Editing a minibinder against a plant protein tyrosine phosphatase

Target, a protein tyrosine phosphatase from Mesangiospermae: MPYLVRENLFIGNIGDAAEVLQNGSSDITHILSMLSTASISIFSEWRSGLTIPTKEIKTHYVGASETEDDSASEDESTELSSSAMSPGKVLYSLEYAGKDLKVVRMAVPMRDMESENLLDHLDVCLNFIDESRKKGSVLVHCFAGVSRSATIITAYLMRSEHLSQEDALLSLRQSCEFVCPNDGFLDQLKMFEEMGFKVDRSCSIYKRFRLKVLGKLSSFSFYA

Starting minibinder: MSKEKLRRLRLSLKQIEKSKEELERFFSQIFFDLAEYVSSISSSSSSSSSSSSSDSEELLSFFFKVAKSKMNEVDQEIKSIEQKIEEEERKEE

Here is the predicted structure of the unmutated complex.
Amino acid sequence: MPYLVRENLFIGNIGDAAEVLQNGSSDITHILSMLSTASISIFSEWRSGLTIPTKEIKTHYVGASETEDDSASEDESTELSSSAMSPGKVLYSLEYAGKDLKVVRMAVPMRDMESENLLDHLDVCLNFIDESRKKGSVLVHCFAGVSRSATIITAYLMRSEHLSQEDALLSLRQSCEFVCPNDGFLDQLKMFEEMGFKVDRSCSIYKRFRLKVLGKLSSFSFYA
Amino acid sequence: MSKEKLRRLRLSLKQIEKSKEELERFFSQIFFDLAEYVSSISSSSSSSSSSSSSDSEELLSFFFKVAKSKMNEVDQEIKSIEQKIEEEERKEE
């Protein structure tokens, strides 16, 4: 059963998303899925031939997300621009899904790990939540609804309601006590707050974050 | 402070375990529906069943491989949070 956080905004687990996609929902019209790359295919591999209808709208890759929106009518342009750069690193994908293809689903590849780069996904996720709430209701979920989806909703509340990370998370816990973003995500939400609820890749806060993430990975590889 | 973090981790683990059970039921439902569909095709096309039977076994085998891969990933996530709980329990001592 998904939990109501705000008007037209729900948090849930993978079972809640599967229920909406398989059997429909009177309320939920949009889904934001925060799953690992391997877990994203749970719905894609099965629904394409077996259980849940889908129709891909687009897949957006890291490094291909510049101002090519003015070429939105050129699907060929998207194929050409993304073919050589990073075919295996997806920023997000969009699809129509579920019974009668009535649900709009955005899938974002993300593991529940402290080293995951949450900041690079925030703008696209928060914009999707905003647009989805205007058109209907959005379910934001990960596997368990504990960390990844909780983090995204906390960031959304921070930006939309001008709340500190602590106050936004406290508010979310009133609806959903078990949420527990991992410490790396909490650190990144603090950086998001310090950046004024906008991710600016040119600012010193973001550059320090990238160095910190790379530094942890480098030292781990030397001693592993 | 550490007691509150430990309480939250245990609540989170319970939620992850619940989500795993829900996913297992989802897989079981799909498997039974797929097996019923495959069985229905085999009965209907008994005159040319040898080709149909081979394709049906490949489809079932593919489904099991995908489901098992997803369950292994879930078990790794559970193991990770259990390790965090053990670490926090050592800090309490």

All structures and binding outcomes here are predictions from computed complexes, not measurements.

The first candidate, S19Y/K20M/V74D, ranked lower than the starting design, which remained the incumbent. The binder's S19 had hydrogen-bonded to target N13 and nestled against target F143 and A144. Binder V74 had also rested on F143, while K20 only grazed it. The candidate could not be placed reliably, so its contacts are unknown. Tyrosine may have been too bulky at 19, and aspartate is a poor partner for a phenyl ring, but neither edit was isolated.

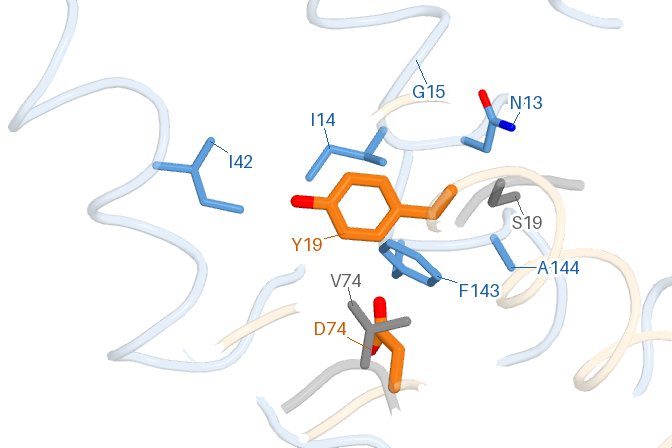
S19Y and V74D overlaid on the earlier pose near target N13, F143 and A144, with old side chains gray, new ones orange and target residues blue. Here and below, any dashes link polar atoms that lie close in one sampled model; the text follows the consensus of the predictions, so the two can differ.

K20I/F26M was predicted to be strongly deleterious. Both edits lay in the binder's first helix, where F26 had leaned on target A18 and Q22. No dependable pose emerged to show whether the damage came from losing that ring or from replacing the lysine with a branched hydrophobic residue.

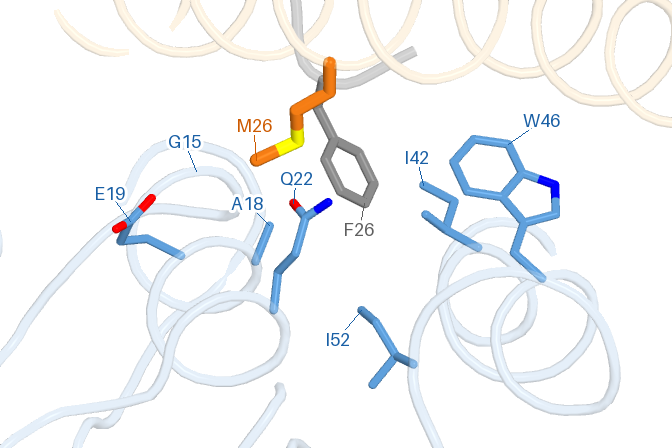
F26M superposed on the earlier pose, with target A18, Q22 and W46.

With L59F/F63M, predicted affinity was essentially unchanged, and the starting design stayed. Neither of these positions in the binder's second helix touched the target consistently before or after, which would explain the tolerance for exchanging one hydrophobic residue for another.

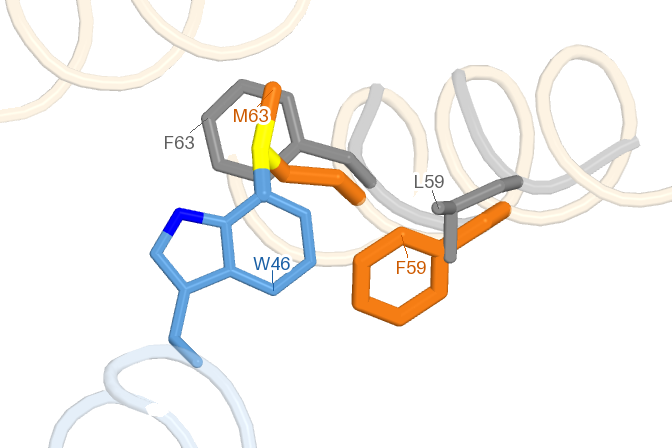
L59F and F63M near target W46, with the old binder laid onto the new pose.

K20R/E22R/E73M ranked far lower. The binder's E22 had formed a hydrogen bond with target N13, while K20 and E73 had only brushed target F143 and S36, respectively. Arginine cannot accept a hydrogen bond as glutamate does, and it reverses the charge, so E22R was a plausible cause. The candidate's placement was too uncertain to check this.

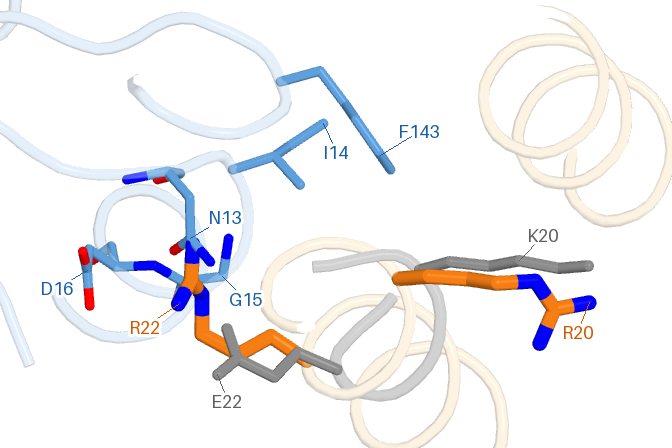
E22R and K20R on the earlier pose, beside target N13, D16 and F143.

Predicted affinity also decreased sharply with E22R/F26W/E77G, which yielded no trustworthy complex. The binder again gave up the glutamate that bonded to target N13, and it now carried a larger ring at the position facing target A18. Binder E77 had lain just within reach of target F143 and R148, and the share of each edit could not be resolved.

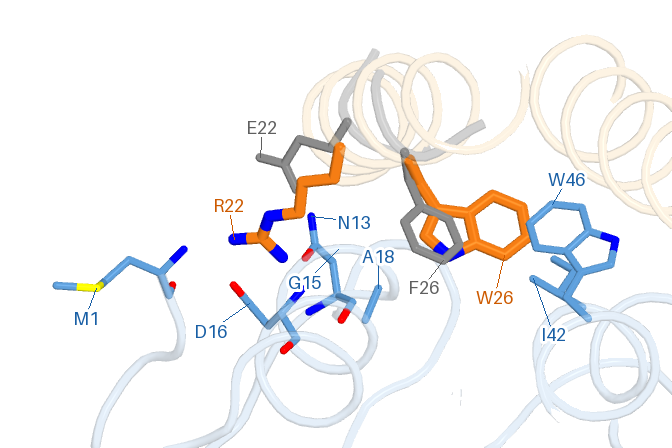
F26W and E22R overlaid on the earlier pose, with target N13, A18 and W46.

R8V/E22L/F26M was predicted to be deleterious. The binder's R8 had lain against target R173, a contact between like charges. Valine would remove that repulsion but also much of the contact surface, and leucine at 22 has no polar group to offer target N13. Any relief was apparently outweighed, although the pose was too doubtful to say how.

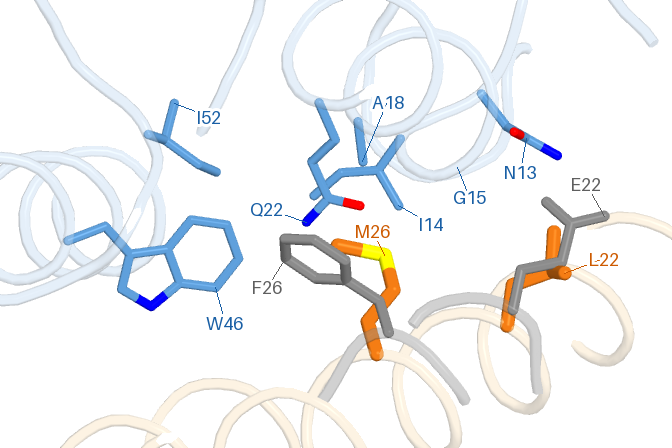
F26M and E22L, shown with target N13, A18 and Q22.

K20L/E22K ranked below the incumbent and had no well-defined binding mode. Lysine at binder position 22 again put a positively charged donor where an acceptor had met target N13. Suspicion was gathering around both K20 and E22, though neither had been edited alone.

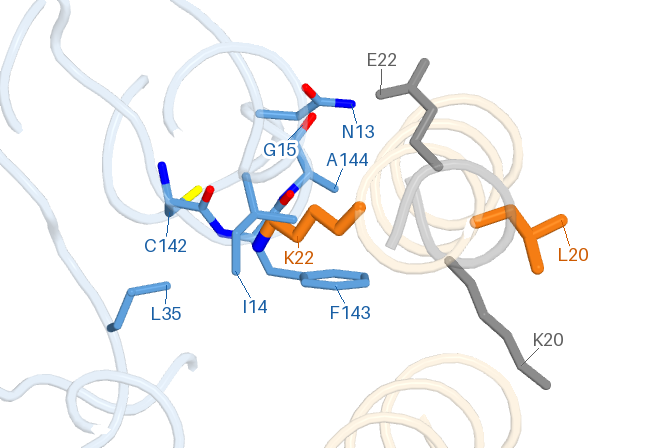
E22K and K20L superposed on the earlier pose near target N13 and F143.

S12A/F26M increased predicted affinity and became the incumbent. The binder's A12 kept the contact with target V146 but gave up the serine's hydrogen bond to the backbone of target F178. Binder M26 still met target A18 and now reached W46 instead of Q22, while binder L34 gained a contact with target L50. Alanine favors a helix and suits a nonpolar neighbor, and flexible methionine may have fitted the hydrophobic patch better than a rigid ring. The credit cannot be divided, but the earlier losses with F26M now seemed more likely to reflect its companion edits.

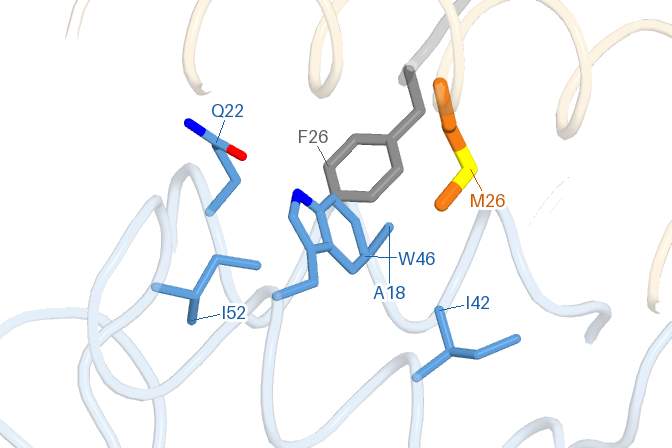
F26M among target A18, Q22, I42 and W46.

V66N/I81M was predicted to be beneficial and was carried forward on top of S12A/F26M. In the binder's second helix, N66 rested against target I42 as the valine had, and position 81 made no lasting contact with the target as either residue. The contacts do not explain this gain.

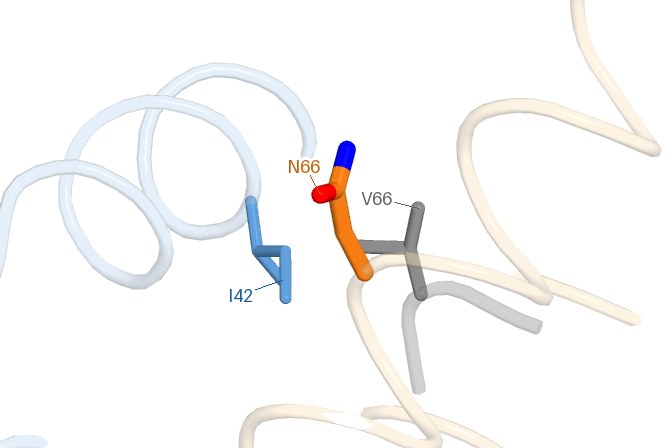
V66N next to target I42.

S50P/E77L ranked far below the new incumbent and could not be positioned with confidence. The binder's S50 had no regular partner on the target, and E77 had sat near the like-charged target D112. Removing that repulsion might have been expected to help. However, proline lacks the backbone NH that a helix needs and may have disturbed the binder's second helix; a cost from the leucine is also possible.

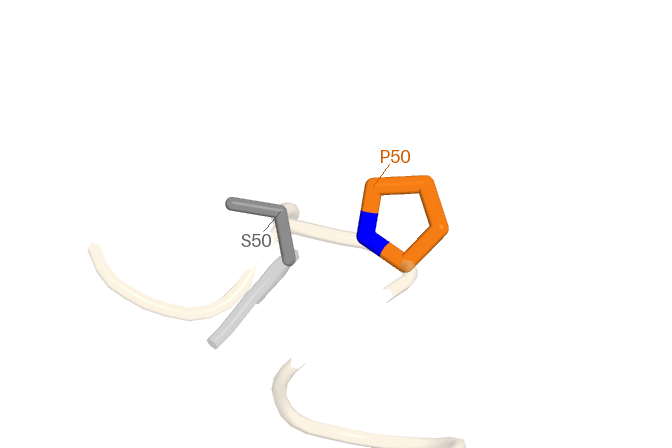
S50P on the earlier pose, with no target residue close enough to be drawn.

E22V/L34F decreased predicted affinity. The binder's V22 lost the hydrogen bond to target N13 and only skimmed G15. The change extended along the helix: binder S19 traded its own bond to N13 for one to the backbone of target F143, and binder Q15 lost both its hydrogen bond and its packing with target A144. Position 34 had no consistent contact on either side of this comparison, so its earlier touch on target L50 seems to have been marginal. The likeliest reading is that E22 helped hold a wider polar network in register.

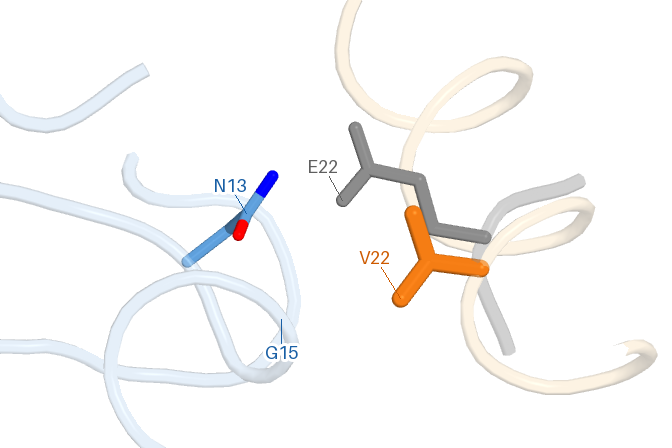
E22V beside target N13 and G15.

K70A/E77G/E88V ranked higher, and all three edits joined the incumbent. The binder's K70 had been hydrogen-bonding to target S39 and lying against F143, whereas A70 only grazed target A38 and S39. Glycine at 77 removed the negative charge near target D112, position 88 stayed clear of the target, and binder F63 gained a contact with target I42. Less repulsion and a trimmed side chain may have let the second helix settle more comfortably, though no edit was isolated. E77G, previously part of a losing candidate, was at least tolerated here.

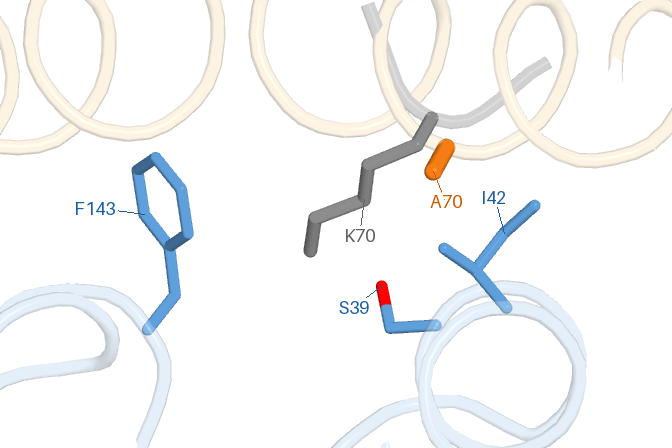
K70A with target S39, I42 and F143.

A12M/I30V/E73D was predicted to be highly deleterious. The binder's M12 kept target V146 and reached C180, and V30 still met target W46, but the shorter D73 lost the hydrogen bond that E73 had been making to target S36. Elsewhere, binder S19 picked up a bond to the backbone of target F143, and binder M26 met target I14. These additions did not compensate. The lost reach at 73, crowding at 12 or a thinner contact at 30 could each have contributed.

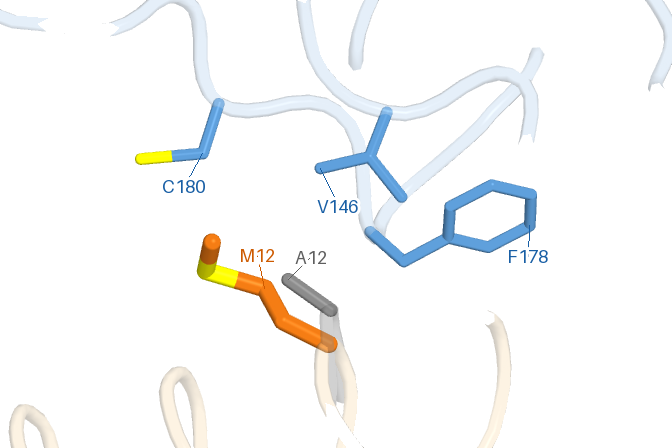
A12M near target V146, F178 and C180.

L9H/F63V was predicted to be neutral and was not kept. Binder position 9 only brushed target C180 as either residue, and V63 lay against target E45 where the phenylalanine had met I42. Binder F62 and N66 gained contacts with target S41, and binder M26 with target I14. This part of the interface seemed able to rearrange at little net cost.

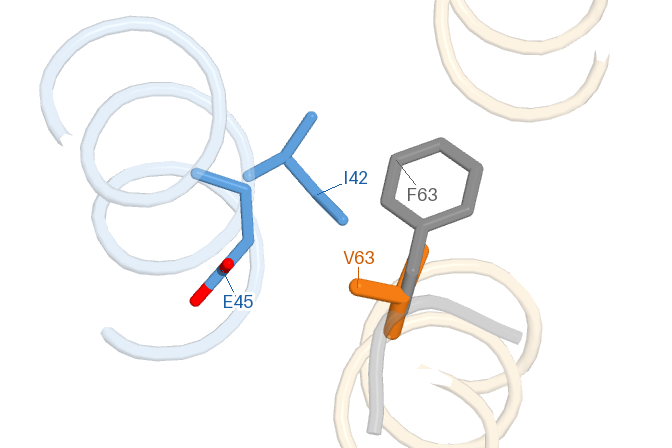
F63V alongside target I42 and E45.

M26I/I41L ranked about level with the incumbent, which stayed. The binder's M26 had been touching target A18 and F43; isoleucine kept A18 and met I14 instead. Binder position 41 had no persistent contact before or after. The hydrophobic patch facing position 26 apparently accepted either aliphatic shape.

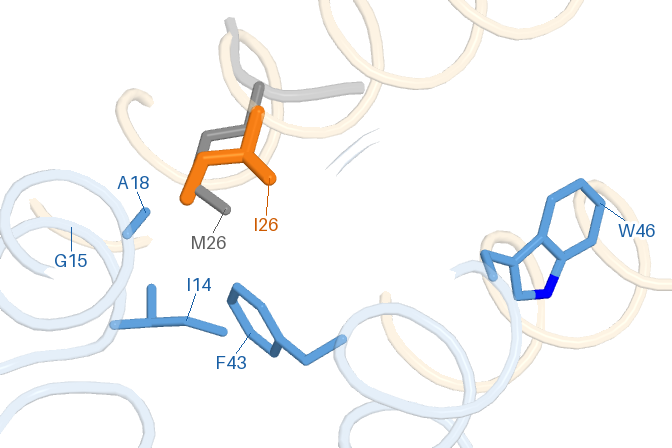
M26I among target I14, A18, F43 and W46.

With R7Q/S19G, predicted affinity decreased steeply. The binder's R7 had formed a salt bridge with target E177, and glutamine made no stable contact in its place. Glycine at 19 lost the hydrogen bond to target N13 and the snug fit against F143 and A144, leaving only glancing contact with target I14 and F143. Glycine also tends to loosen a helix. Either edit, or both, could account for the drop.

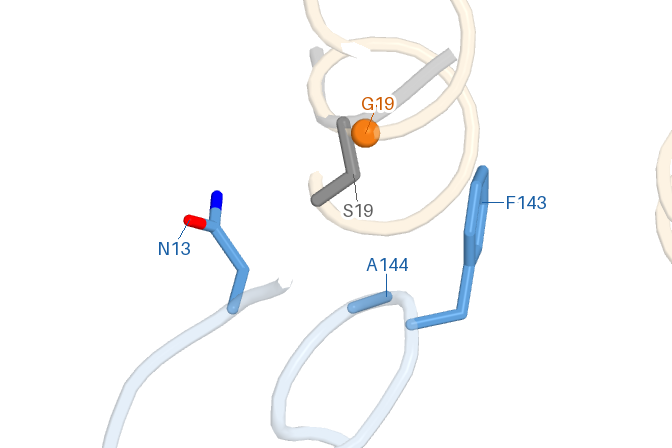
S19G with target N13, F143 and A144.

F62Y/K84R left predicted affinity about where it was and was not adopted. The binder's Y62 lay on target E45 just as the phenylalanine had, and R84 came into faint contact with target C180 and D183. Binder E73 gained a hydrogen bond to target S39, while binder F63 lost target I42. These conservative edits appeared only to trade peripheral contacts.

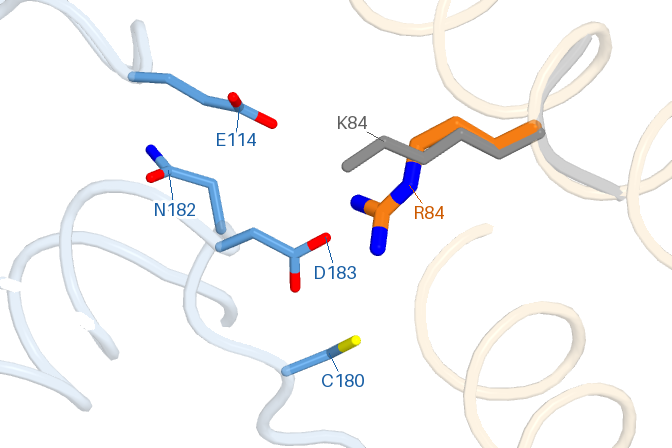
K84R near target E114, C180, N182 and D183.

K20D/L23H ranked far lower, with no reliable pose. The binder's L23 had sat against target F143, with K20 at the fringe of the same ring. Placing a charged and a polar residue there plausibly spoiled a hydrophobic contact in the middle of the interface.

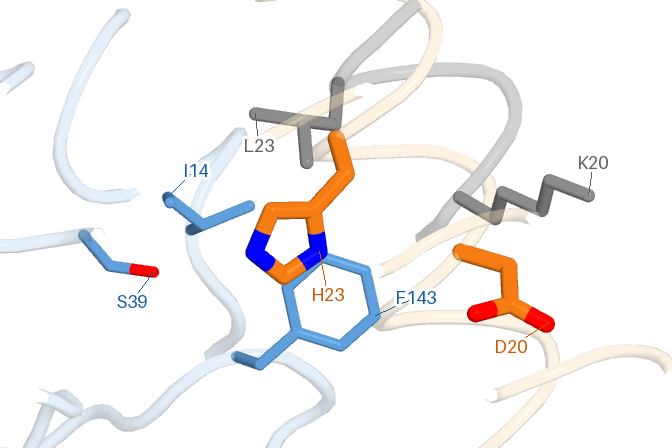
K20D and L23H overlaid on the earlier pose, with target I14, S39 and F143.

The best design overall carried S12A/F26M/V66N/K70A/E77G/I81M/E88V. It ranked far higher than the start, and its interface was predicted with confidence.

Final minibinder: MSKEKLRRLRLALKQIEKSKEELERMFSQIFFDLAEYVSSISSSSSSSSSSSSSDSEELLSFFFKNAKSAMNEVDQGIKSMEQKIEEVERKEE

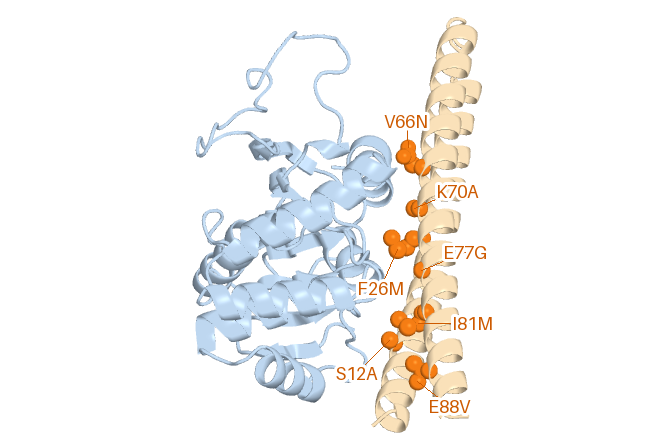
The whole final complex, with the target pale blue, the binder pale orange and the side chains that differ from the start as orange spheres.

On this target, the predictions favor a binder whose first helix combines precise polar contacts with hydrophobic ones. At the polar positions, that means binder R7 paired with target E177, Q15 bonded to the backbone of target A144, and a small hydroxyl at 19 and a glutamate at 22 both engaging target N13. From the second helix, a full-length glutamate at 73 reaches target S36.

The favored nonpolar contacts place binder L11 on target E177 and F178, a small residue such as A12 on V146, and I16 on A144, with binder L23 and V74 covering target F143. Farther along, binder methionine or isoleucine at 26 suits target A18, while F27, I30 and, less consistently, L34 meet target I42, W46 and L50. Binder F62, F63 and N66 line target E45 and I42, where the predictions allowed more variety. The best design also had a short side chain at 70 and no acid at 77, near target D112.

The predictions argue against replacing E22, putting tyrosine or glycine at 19, making 23 or 74 polar, shortening 73, dropping the charge at 7 or introducing proline into a helix. K20 is also worth keeping, since every candidate that changed it ranked lower, although its slight contact does not explain why. Because all edits were made in combination, these preferences for individual positions remain inferences.